# A seminar on one small helical binder and its target

## How the starting design sits

Our target is a MoaD/ThiS family protein from a Rhodanobacteraceae bacterium; the family is best known for small sulfur carriers with a ubiquitin-like fold. The binder is a 79-residue minibinder built from three helices.

Target sequence: MATLTLPQGMRAVTGGASIRLPAGKPLADALRSLGETHPVLDPLLMPGGGLAAGLYLFINRVPMAWSVAASRPLAETDDVVVVQPLSGG

Starting binder sequence: MSEIEELIKKLKKREDEFARGIEEGKITPEEAEEYGEKQEGDLELVRRLIREEIEDEEVKNILQSEVDEIEREFKSIGN

A model of the two together, with the target as the first chain:
């Protein structure tokens, strides 16, 4: 399974920094599956079916635009990090 | 007044540096968090200075709108 690291402000929802994501499917589908098990995350991460404004996606420590990352199949070794630089106070 | 102008310049410069780092793939997740922390601190500071030091309401509104736009632009980098 790939690993998802959430922004600091969302970690209380999951009880930790990291969540497992199913490999072998596009990132968008994996994140949608996450919304089924953690419904509070869906409006925080993907309020309109795409990555929320102000969130930045890094795959294997390299920034990747949502338009490219959404359809990218996840590998078992992928390290997915979401960063929220401006938390909004 | 020059402190407010300097902060606005700093906010814009940091936005340009962040955008370049994202575009070139040369920024780490930790660096992105650091850019955000500095930007958030300077946004808070400049908004406070505008509120406290600018007496002309029209000038205050113009400056706050400029700061609001800078914040929105930062959030949209990489889209």
């Amino acid at each position: 399974m790939a690993t998802l690291t959430l922004p600091q402000g969302m970690r209380a929802v999951t009880g930790g920094a990291s969540i497992r994501l199913p490999a072998g499917k596009p990132l968008a589908d994996a994140l949608r599956s996450l919304g089924e098990t953690h419904p509070v995350l869906d409006p925080l991460l993907m309020p309109g079916g795409g990555l929320a404004a102000g969130l930045y996606l890094f795959i294997n420590r390299v920034p990747m635009a949502w338009s490219v990352a959404a359809s990218r199949p996840l590998a078992e070794t992928d390290d997915v990090v979401v960063v929220q630089p401006l938390s909004g106070g | 007044m020059s402190e407010i102008e300097e902060l606005i310049k700093k906010l814009k410069k940091r936005e340009d540096e962040f955008a370049r780092g994202i575009e070139e793939g040369k920024i780490t997740p930790e660096e992105a968090e650091e850019y955000g922390e500095k930007q958030e601190g300077d946004l808070e500071l400049v908004r406070r200075l505008i509120r406290e030091e600018i007496e002309d309401e029209e000038v205050k509104n113009i400056l706050q709108s400029e700061v609001d736009e800078i914040e929105r632009e930062f959030k949209s980098i990489g889209n």

Everything here, the structures and the verdicts alike, is computed rather than measured: a model predicts each complex, and its own score of the interface does the judging.

Start with the target's side. Its strands offer Tyr56, Phe58, Val81 and Val83, an apolar surface with aromatic rings. Around them, loops supply Gly54, Arg61, Pro63, and the run from Pro85 to Gly89.

Now the binder. From helix 1, Phe18 rests on target Tyr56. Ile27, in the loop that follows, covers Phe58. Helix 2 does much of the work: Pro29 and Ala32 lie on Phe58, Glu30 forms a salt bridge with Arg61, Gln39 and Leu43 meet Leu86, and the Glu40 side chain hydrogen-bonds to Ser87. Helix 3 and the tail bring Phe74, Lys75 and Ile77 to Tyr56, Gly54 and Leu86.

This is our first baseline. Each design changes one or two residues of the current baseline, and a swap is carried forward only if the calculation prefers it.

## Helix 3 beside Gly54, and the loop near Arg61

The first design makes one swap, Lys75 to Asn, near the end of helix 3. Lys75 pairs backbone to backbone with target Gly54, its backbone also hydrogen-bonds to Tyr56, and it packs against Gly54 and Leu86. The swap is favored by the calculation, and Asn75 joins the baseline. Asn75 keeps the Gly54 pairing and packing but gives up Leu86 and Tyr56. Perhaps a shorter, uncharged side chain simply suits this spot better than a long, charged one.

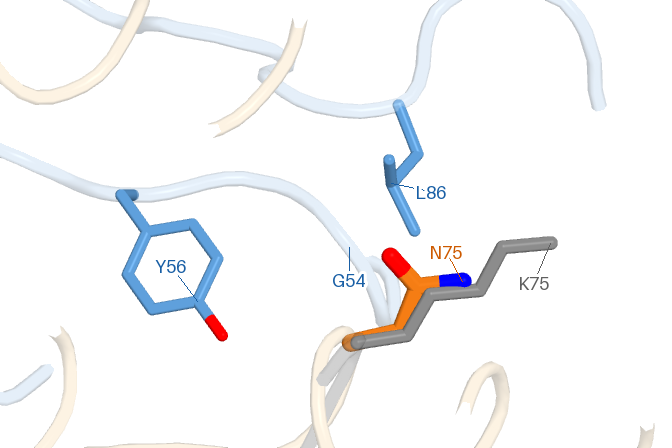
Lys75 to Asn, with the old side chain in gray, the new one in orange, and target Gly54, Tyr56 and Leu86 in blue. Only one of the repeated predictions is pictured each time, with dashes for its possible hydrogen bonds; the description keeps to bonds found in a majority of the models.

Next come two swaps together, Leu7 to Phe and Thr28 to Asp. Leu7, on helix 1, has no steady contact with the target; Thr28, in the loop before helix 2, only grazes Phe58 and Arg61. The modelled interface deteriorates badly, and the baseline stands. Yet Asp28 does form a salt bridge with Arg61, as opposite charges should. Meanwhile Ile27 loses Phe58, and Glu40 and Ile77 each lose a hydrogen bond. The new charge pair may not repay those losses, though we can't say which swap causes them.

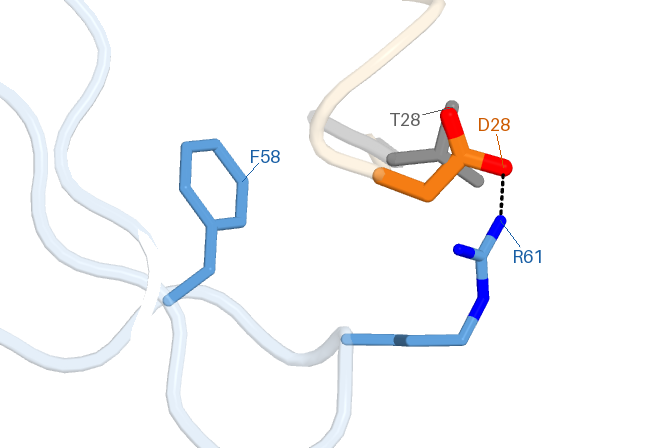
Thr28 to Asp, shown with target Phe58 and Arg61.

Back to position 75, now Asn75 to Gln. Asn75 holds Gly54 through its backbone and packs on it. Gln carries the same amide on a longer chain. This one is disfavored by the calculation, so Asn75 stays. What makes it instructive is that Gln75 gains contacts: it keeps Gly54, packs on Leu86, and its backbone bonds to Tyr56 again. More contacts don't bring a better verdict here, and the extra length is the likely burden.

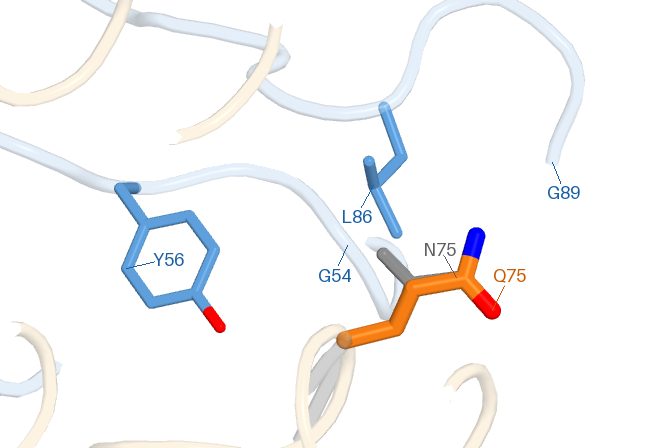
Asn75 to Gln, shown with target Gly54, Tyr56, Leu86 and Gly89.

## The Tyr56 and Pro63 patch, and the binder's tail

The next design pairs Ile22 to Leu, on helix 1, with Gly78 to Leu, in the tail. Ile22 packs on target Pro63, while Gly78 brushes Ala65 and Trp66. The modelled interface improves, and both leucines enter the baseline. Leu22 now reaches Tyr56 as well as Pro63, and Leu78 packs on Ala65. Added apolar contact is a reasonable explanation, but the two swaps arrive together, so neither earns the credit alone.

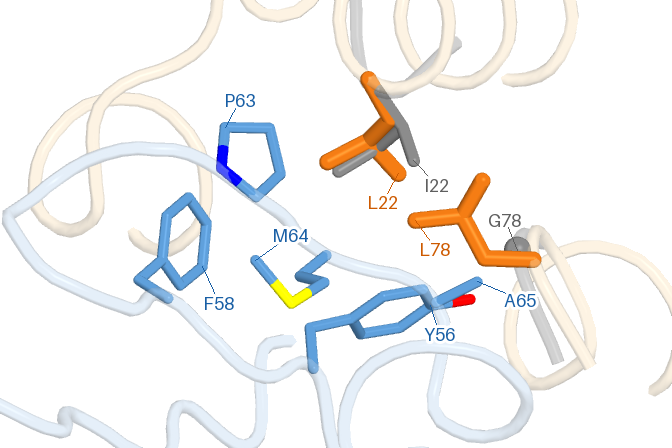
Ile22 to Leu and Gly78 to Leu, shown with target Tyr56, Phe58, Pro63, Met64 and Ala65.

From there, we try Glu33 to Lys with Phe74 to Leu. Glu33, on helix 2, lightly touches Val83. Phe74, on helix 3, packs on Leu86 and hydrogen-bonds to Tyr56 through its backbone. Together these swaps are predicted to weaken binding by a wide margin, and both are dropped. The model no longer places the binder reliably, so there are no new contacts to interpret. Leucine does lack the aromatic ring of Phe74, which may matter, but the charge reversal at 33 is mixed in.

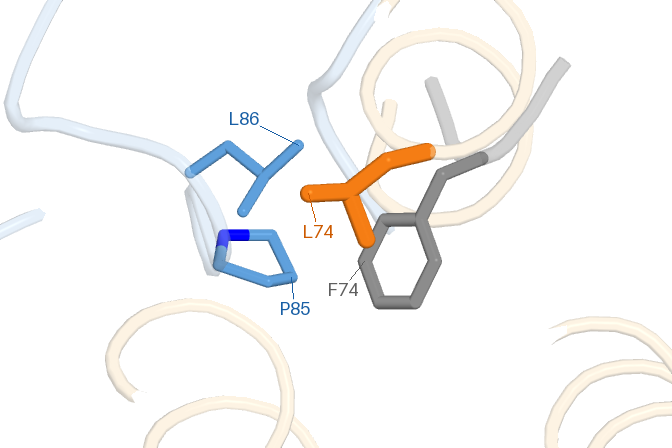
Phe74 to Leu, with the variant laid onto the earlier design's pose, beside target Pro85 and Leu86.

Now Ile77 to Glu, in the tail. Ile77 packs on Tyr56 and hydrogen-bonds to it through its backbone. Would you put a charge there? The calculation is indifferent: the result is about level, and the baseline keeps Ile77. Glu77 retains both contacts, while the backbones of Asn75 and Ser76 pick up bonds to Tyr56 and Leu78 packs on Pro63. Since part of this contact runs through the backbone, the side chain's identity may count for less.

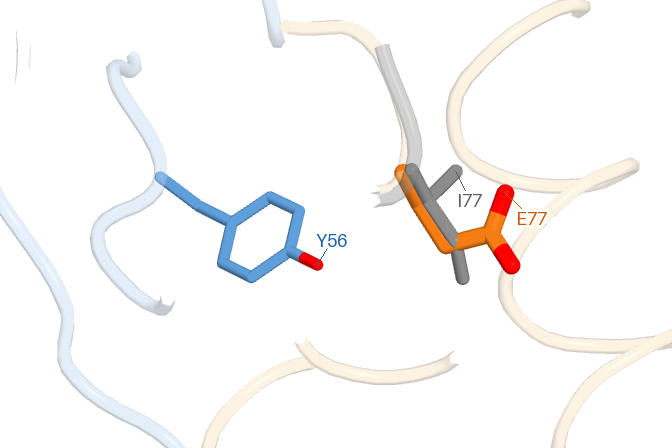
Ile77 to Glu, shown with target Tyr56.

## The Ser87 loop, and back to positions 28 and 75

On helix 2, the next design combines Lys38 to Glu with Glu40 to Gln. Lys38 has no steady partner on the target. The Glu40 side chain hydrogen-bonds to the backbone of Ser87 and Gly88. Again there is no real change in the prediction, and the baseline stays put. Gln40 only skims Leu86, Ser87, Gly88 and Gly89, so those hydrogen bonds vanish without a visible penalty. Either they count for little in the model, or the swap at 38 offsets their loss; the contacts don't settle it.

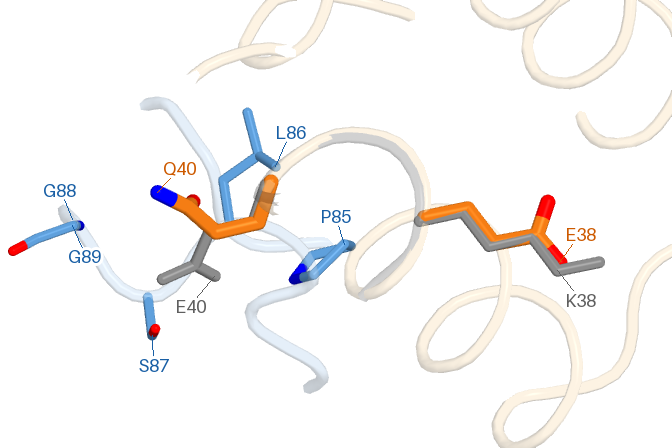
Lys38 to Glu and Glu40 to Gln, shown with target Pro85, Leu86, Ser87, Gly88 and Gly89.

Then Thr28 to Ser together with Asn75 to Lys. Thr28 still just grazes Phe58 and Arg61, and Asn75 still pairs with and packs on Gly54. This pair is strongly disfavored by the calculation, and neither swap is kept. Locally, little moves: Ser28 and Lys75 keep the contacts of the residues they replace. Farther away, Phe18 loses Tyr56, Ile27 loses Phe58 and Leu43 loses Leu86, while Phe74 gains Tyr56 and Pro85. A long, charged residue at 75 again looks unhelpful, though Ser28 may share the blame.

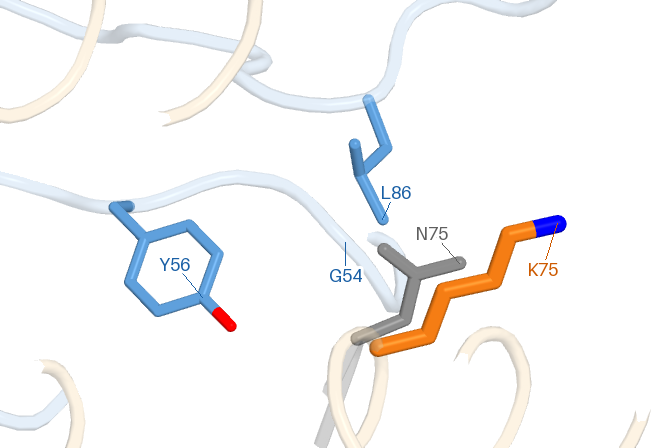
Asn75 to Lys, shown with target Gly54, Tyr56 and Leu86.

Position 28 returns with Thr28 to Asp, this time beside Ser76 to Glu. Ser76, in the tail, makes only light contact with Tyr56, and Thr28 is as before. Binding is predicted to weaken greatly, and the baseline is unchanged. The model offers no trustworthy placement for either new residue. Both swaps add negative charge, which may be the trouble, but the design cannot separate them.

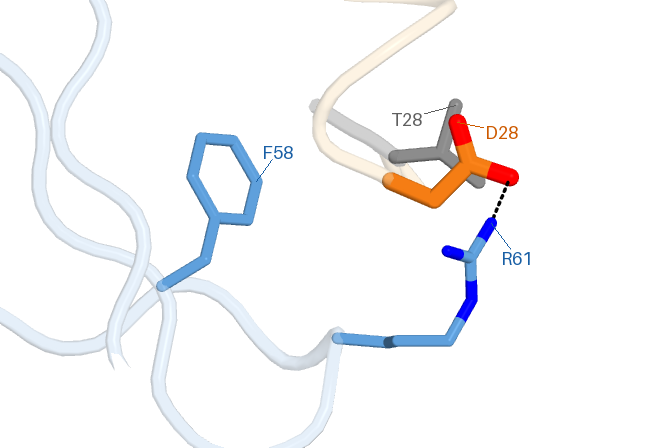
Thr28 to Asp, shown with target Phe58 and Arg61.

## Helix 2 over Phe58 and Arg61

At the start of helix 2, we swap Pro29 to Tyr and Glu33 to Trp. Pro29 packs on Phe58, Arg61 and Val81; Glu33 has its light touch on Val83. The modelled interface deteriorates sharply, so Pro29 and Glu33 remain. Once more the predicted pose is too uncertain to read contacts from. Both newcomers are much larger than what they replace, and bulk is a plausible cause, with no way yet to assign it to one position.

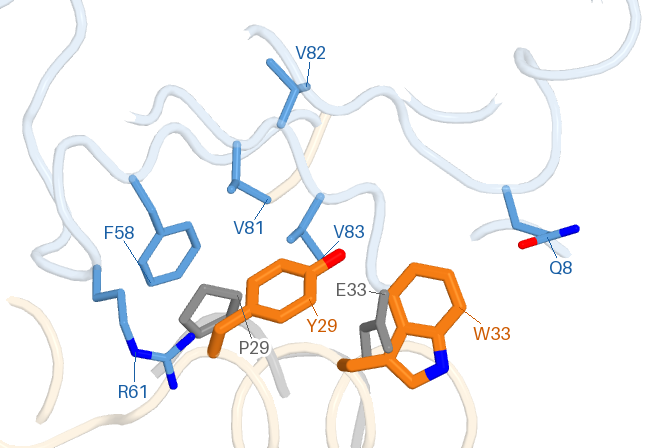
Pro29 to Tyr and Glu33 to Trp, with the variant laid onto the earlier design's pose, near target Gln8, Phe58, Arg61, Val81, Val82 and Val83.

Over on helix 3, Glu71 to Ile is a single swap. Glu71 touches Leu86 only in passing, so an apolar residue might look natural there. The calculation disfavors it heavily, and Glu71 stays. Ile71 finds no steady contact at all, and Phe74 gains Pro85. Nothing in these contacts explains so large a drop.

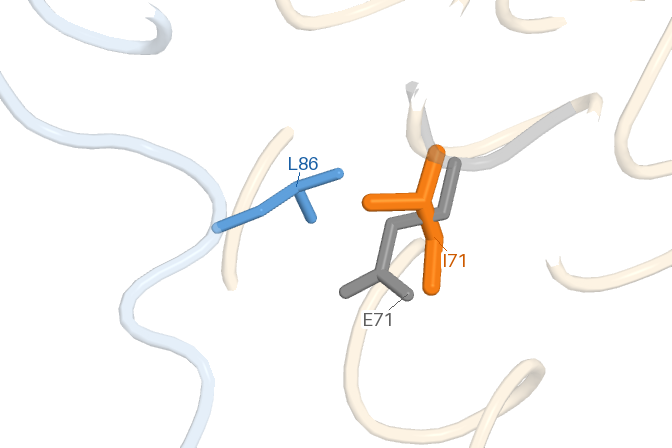
Glu71 to Ile, shown with target Leu86.

The next design joins Glu15 to Lys, on helix 1, with Ile27 to Val, in the loop before helix 2. Glu15 has no steady contact; Ile27 packs on Phe58. This pair is favored by the calculation, and Lys15 and Val27 move into the baseline. Lys15 still meets nothing steadily. Val27, slightly smaller, only lightly touches Phe58, Arg61 and Pro63, while the backbone of Ser76 gains a hydrogen bond to Tyr56. The contacts don't make clear why this is better, or which swap matters.

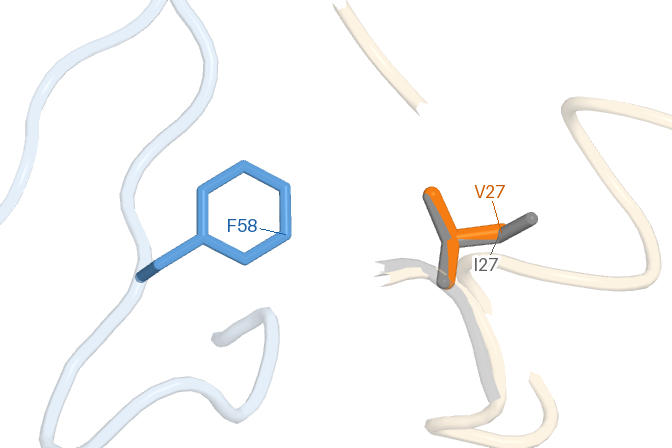
Ile27 to Val, shown with target Phe58.

Staying on helix 2, we take Glu30 to Phe and Ala32 to Met. Glu30 holds the salt bridge with Arg61, and Ala32 packs on Phe58. The prediction turns against the pair, and the baseline keeps Glu30 and Ala32. Met32 spreads over Tyr56, Phe58, Val83 and Pro85, but Phe30 finds no steady partner, and Pro29 loses Arg61 and Val81. Leaving the charge of Arg61 without its acidic partner is a likely cost, though Met32 could contribute too.

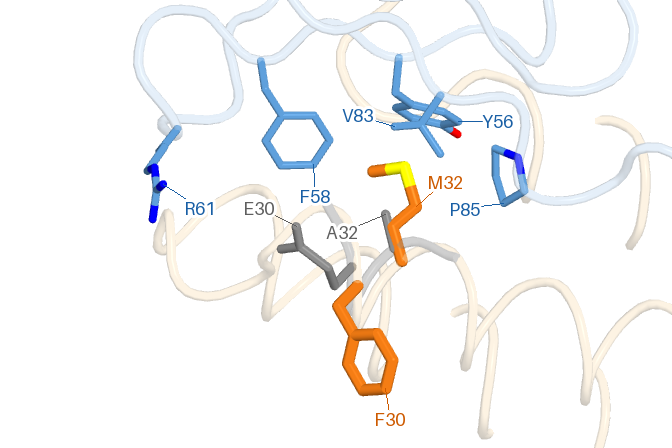
Glu30 to Phe and Ala32 to Met, shown with target Tyr56, Phe58, Arg61, Val83 and Pro85.

Here is Glu33 to Trp on its own. Glu33 lightly touches Val83, as it has throughout these baselines. The outcome is roughly even, so Glu33 stays. Trp33 touches Val83 just as lightly, which suggests a position at the margin of the interface. In hindsight, suspicion for the earlier Tyr29 and Trp33 design shifts toward Tyr29 or the combination, although the baseline has changed since then.

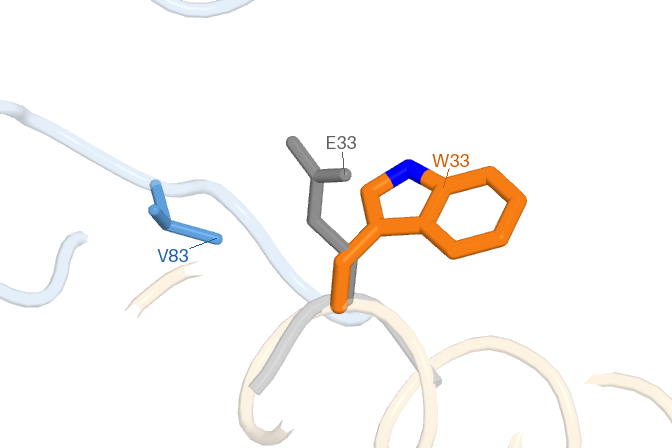
Glu33 to Trp, shown with target Val83.

So we test position 29 alone, Pro29 to His. Pro29 packs on Phe58, Arg61 and Val81. The swap is predicted to weaken binding, and Pro29 is retained. His29 still packs on Phe58 and Val81 but lets go of Arg61; Leu22 gains Phe58, Glu33 gains Val83, and the Glu40 side chain gains the backbone of Gly88. A more polar ring may suit this largely apolar patch less well than proline.

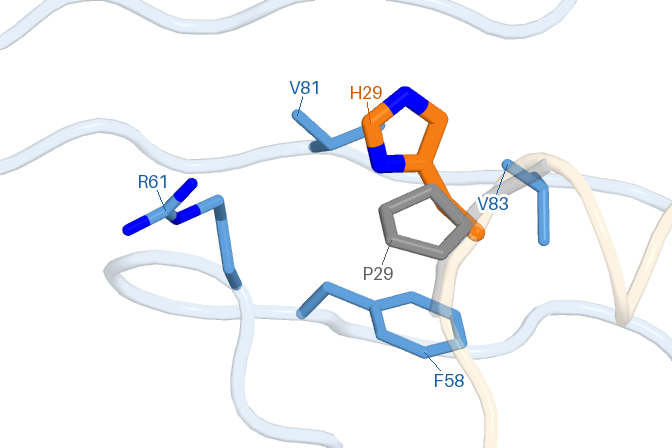
Pro29 to His, shown with target Phe58, Arg61, Val81 and Val83.

## Where helices 2 and 3 meet Leu86

Consider Gly36 to Ala with Phe74 to Leu. Gly36, on helix 2, lightly touches Pro85 and Leu86; Phe74 packs on Leu86, with its backbone bonded to Tyr56. The modelled interface deteriorates severely, and both original residues stay. No reliable pose emerges. Leu74 has now appeared with two different partners, each time with a large loss. That fits a need for the aromatic ring, but does not prove it.

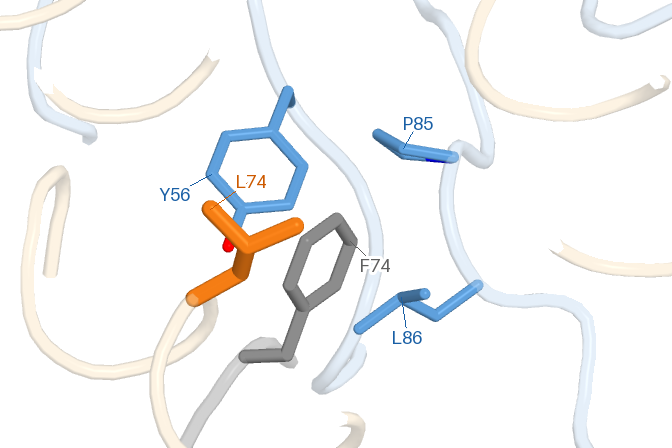
Phe74 to Leu, shown with target Tyr56, Pro85 and Leu86.

## The whole complex

The last baseline is therefore the best design overall, the one that took in Lys15 and Val27. It also carries Leu22, Asn75 and Leu78, and the calculation favors it over the start by a large margin.

Final binder sequence: MSEIEELIKKLKKRKDEFARGLEEGKVTPEEAEEYGEKQEGDLELVRRLIREEIEDEEVKNILQSEVDEIEREFNSILN

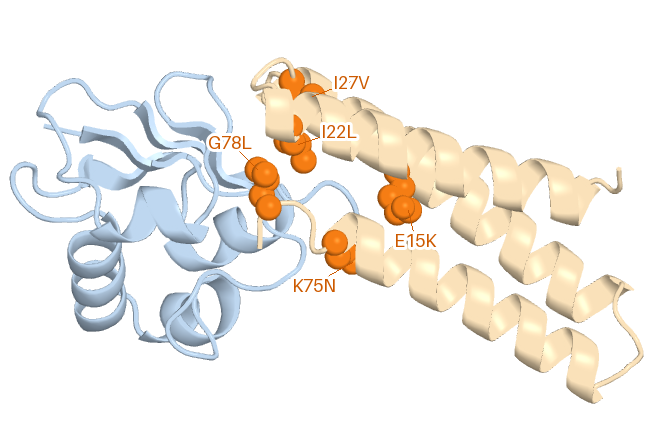
The whole final complex, with the target in pale blue, the binder in pale orange, and the side chains that differ from the start as orange spheres.

## What this target wants from a binder

The predictions favor an apolar surface over Tyr56, Phe58 and Pro63, framed by a few well-placed polar contacts. Pro29 is the clearest anchor on Phe58 and Val81: His alone is worse, and Tyr fails in company. Beside it, an acid at 30 answers Arg61, and replacing it within a pair costs the design. A second acid at 28 is no improvement; Asp there does badly twice, each time with a partner.

At position 75, by Gly54, choose a short, uncharged polar side chain. Asn is preferred to Lys and Gln, even when the longer residues touch more. At 74, by Leu86, keep the aromatic Phe; leucine is the suspect in two poor designs. Leucines at 22 and 78 help as a pair, reaching Tyr56, Pro63 and Ala65.

Positions 33 and 77 look forgiving when changed alone, although each has been tried alone with only one replacement. The joint swap at 38 and 40 is neutral as well. Glu71 should stay, for reasons the contacts do not reveal, and the gain from Lys15 with Val27 is equally unexplained.

The broader lesson is to avoid judging a swap by its contact list. In these predictions, a new salt bridge or a wider apolar footprint can still accompany a worse interface.